The site on this DUF2690 domain-containing protein from Streptomyces sp. NWU339 posed a problem of mixed chemistry. Acidic and basic side chains lay among aromatic rings and loop backbone, so a binder had to cover nonpolar surface without stranding polar groups. The binder was an antibody Fv. All structures and effects of sequence changes described here were inferred by computation, not measured.

Target: MPTAHCRDESCFGIDPKYAICKEDAATYCTGTAHSVLVELRFSSTCQAAWAEMSGTSQGDVVRVTNNAGRSRPYTQQWGRDAHTTMVEARNPDAAACARTPRGEVCATKPATTSTAPTPGLGQPVPAERARCPRIRERCITAVQRRA

Starting Fv: VH: QVQLQQSDAELVKPGASVKISCKASGYTFTDNLIHWAKQKPEQGLEWIGYIDPEGGSAKYNEKFKGKATLTADKSSSTAYMQLNSLTSEDSAVYFCKRGQRDHWGQGTTLTVSS VL: DIQMTQSPASLSVSVGETVTITCRASENIDKGLAWYQQKQGKSPQLLVYAADNLADGVPSRFSGSGSGTQYSLKINSLQSEDFGSYYCQHLKSYPWTFGGGTRLEIK

Co-folded model of the target and the binder:
Amino acid sequence: MPTAHCRDESCFGIDPKYAICKEDAATYCTGTAHSVLVELRFSSTCQAAWAEMSGTSQGDVVRVTNNAGRSRPYTQQWGRDAHTTMVEARNPDAAACARTPRGEVCATKPATTSTAPTPGLGQPVPAERARCPRIRERCITAVQRRA
Amino acid sequence: QVQLQQSDAELVKPGASVKISCKASGYTFTDNLIHWAKQKPEQGLEWIGYIDPEGGSAKYNEKFKGKATLTADKSSSTAYMQLNSLTSEDSAVYFCKRGQRDHWGQGTTLTVSS
Amino acid sequence: DIQMTQSPASLSVSVGETVTITCRASENIDKGLAWYQQKQGKSPQLLVYAADNLADGVPSRFSGSGSGTQYSLKINSLQSEDFGSYYCQHLKSYPWTFGGGTRLEIK
């Protein structure tokens, strides 16, 4: 079985760069617009997800939100990409979106199956067989706007 | 550069309350959790909990529920820890820190003495 | 709660020696472990995360290892700036408990 740094709720707010979770992570959902790519990244070992964006600039915001409404934003500080810290997620029940001056881009399209698990780890859920969350902007908007 | 500046040392009497501040600068305050830890000279470090400045929710070590209250103020980029019903066992150095990143406040010494 | 047993509590050594500090967890923590260095009167500083990854800027004479319940921090060719206290912390589940610490002193 793969070794995990954190799992489920204990992954909330942890940077995947500093966690074992990135070793078995795969992209489960993507979205593109305005030369921006957004990815929903998921680790089955950690039961946690985060969002990545690329083709972006300082000040752009990427966000991951799980089905419980827990959310991790990140404001890009430099370079051309950024990622969030993690939320707990299962079958990756999470949404990933980027907000830029040219519009919002959300990962609403299931990824292809080009990502393979690391040898020696347990069998992760393949992207095309995962319950990759459908459109998350509408779910996020409804929850966050009803305040 | 990233800084976490904590409030000054406190000398207080048993039974009082104190509110320790942790002002963040050099990054977007809501992007990271703020964790708090307690250190006594002979007893080492204890994790108290975290505050999520984005949503305002906190998570506590069960040992500190009722003792500590964690909050954050987005407008001033400041996290707070209030300690209630102080006893000599609360005398310690208290640290705030940014998530798991290697950025800690300088520490705030609390002395509870009659 | 997961208990962290750190040993030794103190150690007196000379510059140039190699030291090993250990932490045992009361249950499997799956490499969810960090090591910190703390100089007298200062805040802790991260040395190692996820059991065996050096934090940015940490000299290569430091290394972490272990899995399951047994973890170690090794310091090769000890330098004068390495004296101070060392702590492990697990991050597997809440609460994130620390080991009792190891004070490393010059002989």

Heavy and light chain residues carry the prefixes H: and L:, and target residues carry none. Numbering is sequential along each chain. Each round started from the baseline, the best design up to then.

## Round 1: H:L33E/L:D30F

H:L33, in CDR-H1, rested on F12 and G13, while L:D30, in CDR-L1, lay against T3 and A4. After H:L33E/L:D30F, predicted affinity was far lower, and the pair was dropped. The complex could not be modelled reliably. Burying a carboxylate against F12 was a plausible cost, though the two changes were not separated.

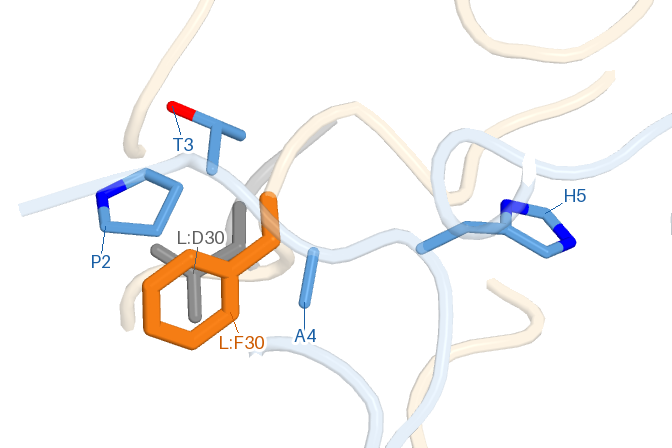
L:D30F overlaid on the baseline pose beside T3, A4 and H5, with the old side chain gray, the new one orange and target residues blue. Only one of the repeated predictions is pictured each time, with dashes for its possible hydrogen bonds; the description keeps to bonds found in a majority of the models.

## Round 2: H:D31G/L:K31Y

H:D31 lay against Y74 and made backbone-mediated hydrogen bonds with R72 and T75. L:K31 only grazed T3, A4 and H5. Under H:D31G/L:K31Y, computed affinity fell sharply, and the baseline stood. No dependable pose emerged. Glycine may have left too little to hold the target strand around Y74.

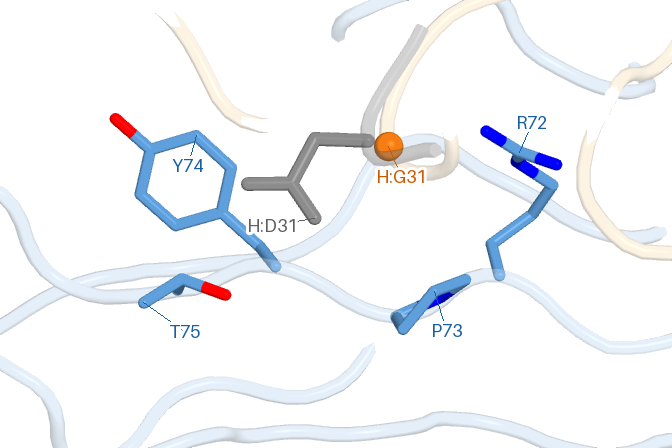
H:D31G overlaid on the baseline pose near R72, Y74 and T75.

## Round 3: H:D31E/H:L33A

These changes lengthened the aspartate facing Y74 and T75 and trimmed the leucine covering F12 and G13. The predicted binding outlook was strongly negative, and neither was kept. With the pose uncertain, the cause could only be guessed: glutamate might overshoot the hydrogen-bonding position, and alanine might leave F12 uncovered.

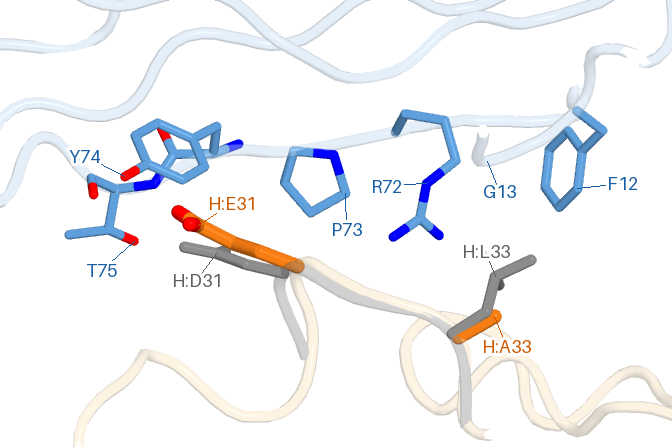
H:D31E/H:L33A overlaid on the baseline pose near F12, G13, Y74 and T75.

## Round 4: L:N53K/L:K92Y

L:N53, in CDR-L2, had no consistent partner, and L:K92, in CDR-L3, hydrogen-bonded to S10 through its backbone. The L:N53K/L:K92Y mutant was predicted to bind more avidly and became the baseline. L:K53 formed a salt bridge with E23, while L:Y92 retained the backbone bond. Elsewhere, H:K59 settled against E9 and H:Q100 bonded to the Y18 backbone. The new charge pair was an attractive explanation, but the tyrosine could have contributed.

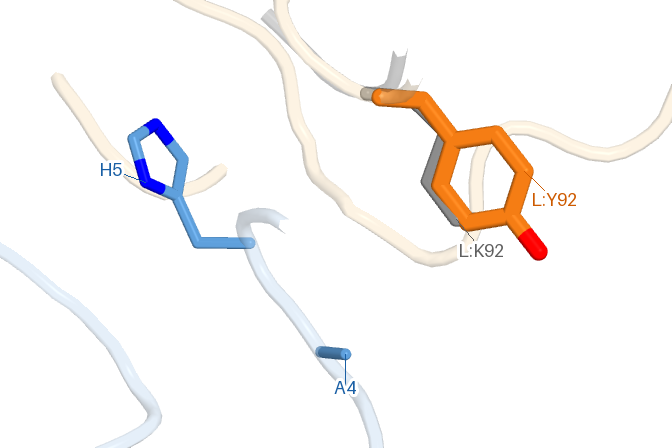
L:K92Y with target residues A4 and H5.

## Round 5: H:E54Q/L:Y94L/L:W96Y

H:E54, in CDR-H2, paired with R63 and leaned on P73. In CDR-L3, L:Y94 touched E9 and S10, and L:W96 lay on I14. After H:E54Q/L:Y94L/L:W96Y, predicted affinity was higher, and all three were carried forward.

H:Q54 gave up the salt bridge but stayed on P73, and L:L94 remained against E9. L:Y96 now met S10 and hydrogen-bonded to its backbone. L:L91 gained a backbone bond to S10 and H:L33 reached R72, although H:K59 loosened against E9 and H:Q100 lost a bond to the D15 backbone. Better hydrogen bonding around S10 may have outweighed these losses.

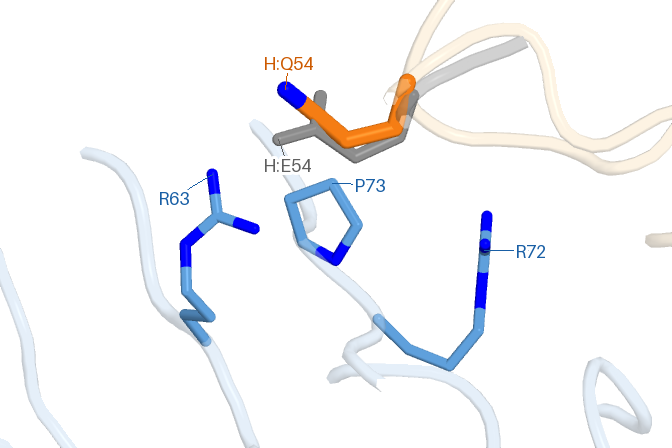
H:E54Q with R63, R72 and P73.

## Round 6: H:D31I/L:D30E/L:D56E

H:D31 engaged R72, Y74 and T75, L:D30 touched T3, and L:D56 hydrogen-bonded to Y18. Under H:D31I/L:D30E/L:D56E, computed affinity dropped steeply, so the set was discarded. No credible complex was obtained. Isoleucine has no side-chain hydrogen bond to offer T75, which perhaps mattered more than lengthening the two light-chain acids.

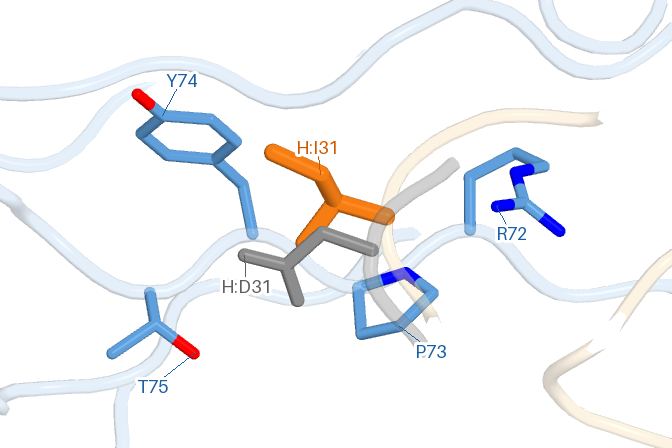
H:D31I overlaid on the baseline pose beside R72, Y74 and T75.

## Round 7: H:Y50W/L:Y96F

H:Y50, in CDR-H2, lay on F12 and hydrogen-bonded to R70, while L:Y96 bonded to the S10 backbone. For H:Y50W/L:Y96F, the predicted binding outlook was negative, and both tyrosines stayed. The new rings still touched F12 and S10, respectively, but both hydrogen bonds vanished, as did the one from L:D56 to Y18. Ring contact apparently could not replace what the hydroxyls supplied.

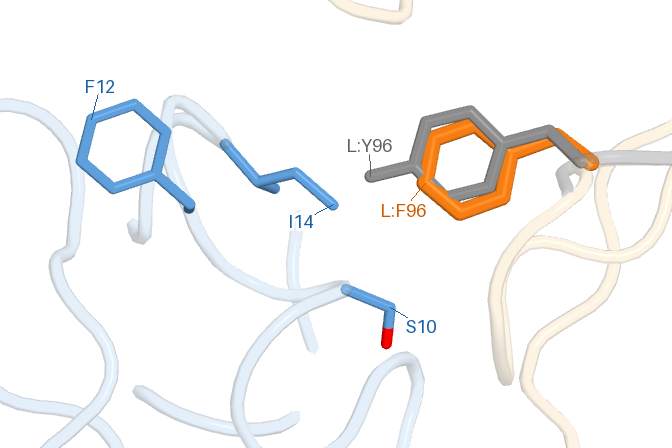
L:Y96F with S10, F12 and I14.

## Round 8: L:K53N/L:Y96S

These changes reverted the lysine paired with E23 and shortened the tyrosine bonded to S10. The L:K53N/L:Y96S mutant was expected to bind less avidly than the baseline and was set aside. Neither new residue held a target contact. L:L94 picked up S10, but H:D31 loosened against T75 and L:D56 lost Y18. Serine offered a hydroxyl, probably on too short a side chain, though the missing salt bridge could also explain the decline.

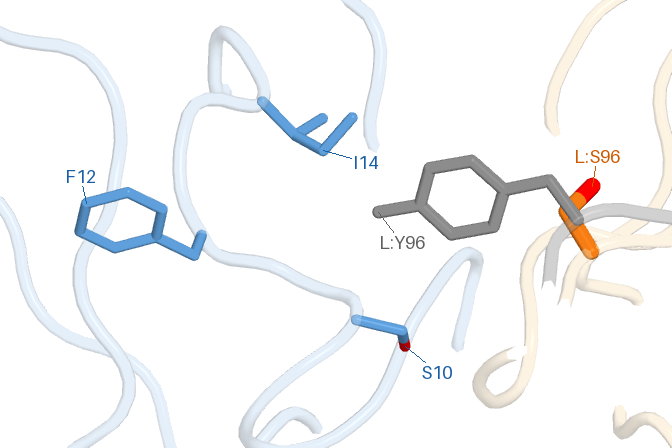
L:Y96S with S10, F12 and I14.

## Round 9: H:N32G/L:D30Y

H:N32 only brushed R72, and L:D30 rested on T3. After H:N32G/L:D30Y, predicted affinity was higher, making this the new baseline. H:G32 remained marginal, whereas L:Y30 lay against A4 and formed a backbone-to-backbone hydrogen bond with it. L:L94 gained S10, while L:A50 left H5 and L:D56 lost its bond to Y18.

A closer fit at A4 seemed the likely benefit, although glycine might have helped CDR-H1 adjust. In hindsight, the tolerance of a ring here pointed toward H:L33E as the liability in round 1.

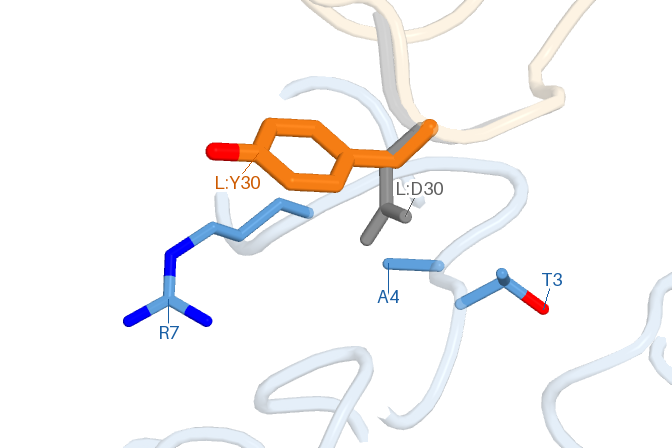
L:D30Y with T3, A4 and R7.

## Round 10: H:T30S/H:G32K/L:Y96F

H:T30 and H:G32 skimmed P73 and R72, respectively, and L:Y96 held the S10 backbone. Under H:T30S/H:G32K/L:Y96F, computed affinity fell a long way, and nothing was retained. H:S30 and H:K32 made only glancing contacts, and L:F96 lost the hydrogen bond.

The salt bridges from H:R101 to D15 and L:K53 to E23 both broke, H:Q100 traded T85 for I14, and H:K59 came near the like-charged R70. A lysine introduced beside R72 may have shifted the interface, compounding the loss of the hydroxyl.

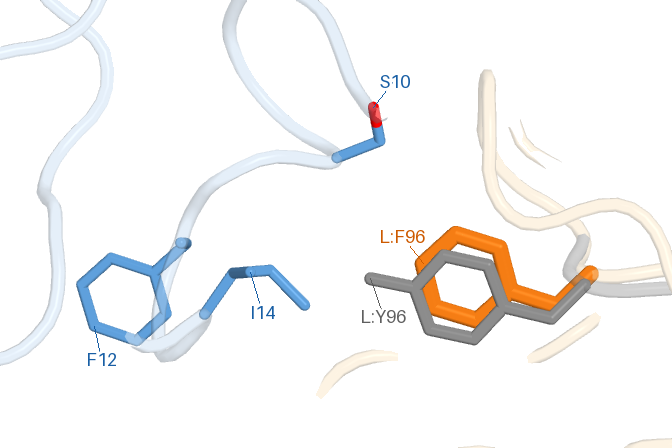
L:Y96F with S10, F12 and I14.

## Round 11: H:Q54E/H:R101S

H:Q54 by now hydrogen-bonded to R63 and the S71 backbone while touching P73. H:R101, in CDR-H3, paired with D15 and lay on Y18. The predicted binding outlook for H:Q54E/H:R101S was about neutral, and the baseline was kept. H:E54 restored the R63 salt bridge, while H:S101 had no lasting partner. L:A50 gained I20 and H:L33 lost R72. Either one salt bridge compensated for the other, or neither position mattered greatly.

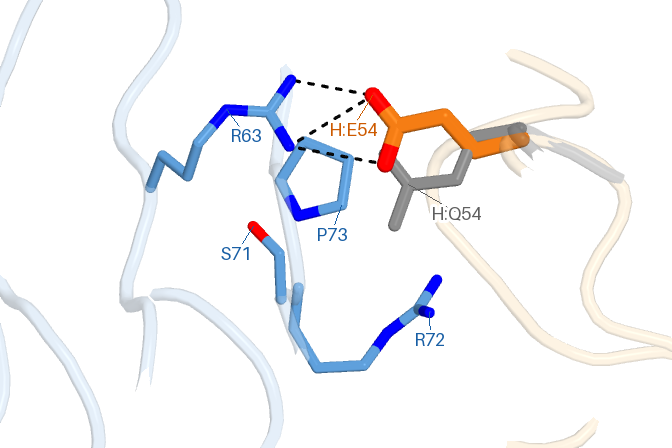
H:Q54E with R63, S71, R72 and P73.

## Round 12: L:G32A/L:Y96S

L:G32 sat at the fringe of A4 and H5, and L:Y96 was bonded to S10. The L:G32A/L:Y96S mutant was predicted to bind less avidly and was not adopted. L:A32 nestled against A4 and H5 and gained a backbone hydrogen bond with A4. However, L:S96 again fell out of contact, and H:R101 lost its salt bridge to D15. Any benefit from alanine was probably masked by these losses.

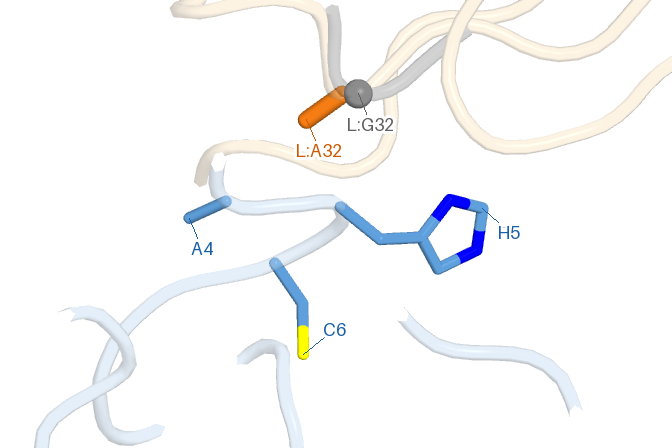
L:G32A with A4, H5 and C6.

## Round 13: H:R101W/L:D56K

H:R101 engaged D15 and Y18, while L:D56 now only grazed Y18. After H:R101W/L:D56K, predicted affinity was lower, and the baseline held. H:W101 merely brushed I14 and Y18, and L:K56 found no partner. H:T28, H:Q100 and L:L94 also slipped from T75, T85 and S10, respectively. Since round 11 had tolerated losing the arginine, tryptophan's bulk, the charge reversal or the lack of a compensating salt bridge might have been responsible.

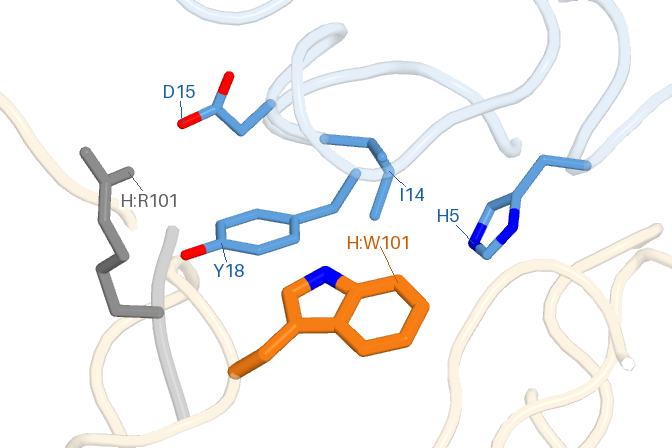
H:R101W with I14, D15 and Y18.

## Round 14: L:G32R/L:L91I/L:Y92V

L:G32 lay close to A4 and H5. L:L91 and L:Y92 touched H5 and R7, respectively, and both bonded to S10 through their backbones. Under L:G32R/L:L91I/L:Y92V, computed affinity plunged, and all three were dropped. The binding mode was unresolved. Arginine may not have fitted the space left by glycine, or two beta-branched residues may have distorted CDR-L3.

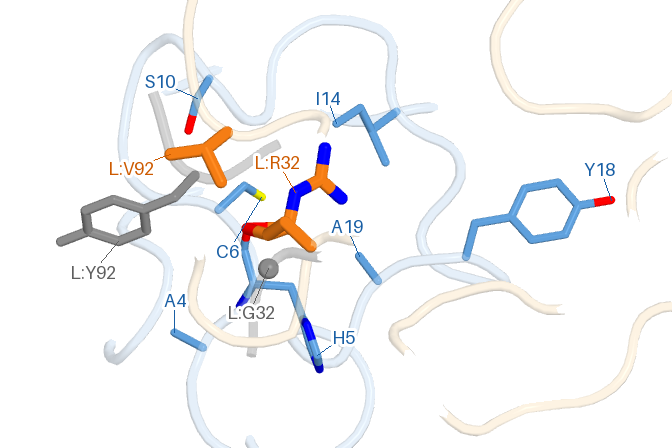
L:G32R/L:Y92V overlaid on the baseline pose near A4, H5 and S10.

## Round 15: H:Y50W/L:Y96N

The tyrosines bonded to R70 and the S10 backbone were again changed together. For H:Y50W/L:Y96N, the predicted binding outlook was strongly negative, so both were retained as tyrosine. H:W50 kept F12 but not R70, L:N96 made no stable contact, and L:L91 lost its bond to S10. The larger drop than in round 7 suggested that a ring at L:96 helped support the loop, although the baselines differed.

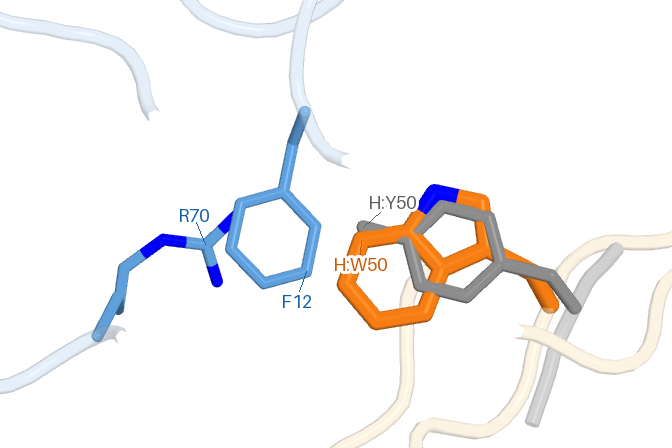
H:Y50W with F12 and R70.

## Round 16: H:L33R/L:Y49H

H:L33 covered F12, G13 and R72, and the framework residue L:Y49 lay against Y18. The H:L33R/L:Y49H mutant was expected to bind far less avidly and was discarded. It could not be placed on the target with confidence. Arginine would have put positive charge on a nonpolar patch beside R72, and histidine might have covered Y18 less well.

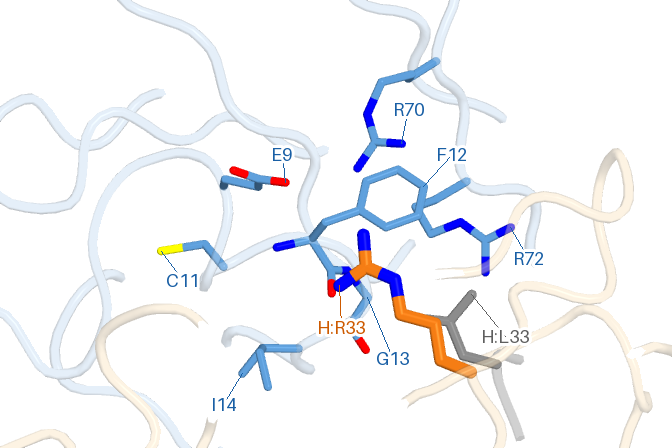
H:L33R overlaid on the baseline pose near F12, G13, R70 and R72.

## Round 17: H:D52T/L:L91R

H:D52, in CDR-H2, formed a salt bridge with R72, while L:L91 touched H5 and bonded to S10. After H:D52T/L:L91R, predicted affinity was far lower, and the baseline remained. No trustworthy pose was found. Removing the counter-charge for R72 and crowding H5 with arginine were both plausible causes.

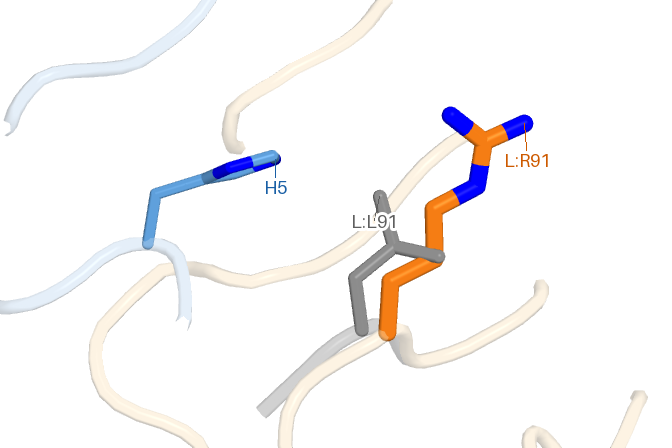
L:L91R overlaid on the baseline pose beside H5.

## What this target wants

The best design came from round 9 and carried H:N32G/H:E54Q/L:D30Y/L:N53K/L:K92Y/L:Y94L/L:W96Y. Its interface was modelled with confidence, and it was predicted to bind far better than the start.

Final Fv: VH: QVQLQQSDAELVKPGASVKISCKASGYTFTDGLIHWAKQKPEQGLEWIGYIDPQGGSAKYNEKFKGKATLTADKSSSTAYMQLNSLTSEDSAVYFCKRGQRDHWGQGTTLTVSS VL: DIQMTQSPASLSVSVGETVTITCRASENIYKGLAWYQQKQGKSPQLLVYAADKLADGVPSRFSGSGSGTQYSLKINSLQSEDFGSYYCQHLYSLPYTFGGGTRLEIK

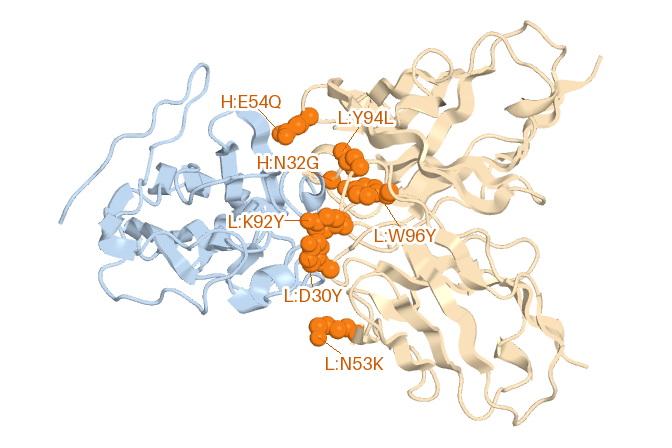
The whole final complex, with the target pale blue, the binder pale orange and side chains that differ from the start as orange spheres.

Because changes always came in groups, the preferences at single positions remained inferences. On the heavy chain, the predictions favored a nonpolar leucine at H:33 over F12 and G13, a short aspartate at H:31 for Y74 and T75, and tyrosine at H:50 to span F12 and R70. They also favored keeping H:D52 opposite R72. H:54 accepted glutamine or glutamate, and H:R101 suited D15 but did not appear indispensable.

On the light chain, they favored tyrosine at L:96, whose ring and hydroxyl together reached S10, supported by backbone bonds from L:L91 and L:Y92. Tyrosine at L:30 against A4 and lysine at L:53 opposite E23 extended the interface.

The predictions argued against charging or shrinking H:33, replacing H:D31, and removing the ring or hydroxyl at L:96. They also disfavored long basic side chains at H:32, L:32 and L:91, where no acidic partner was evidently within pairing reach.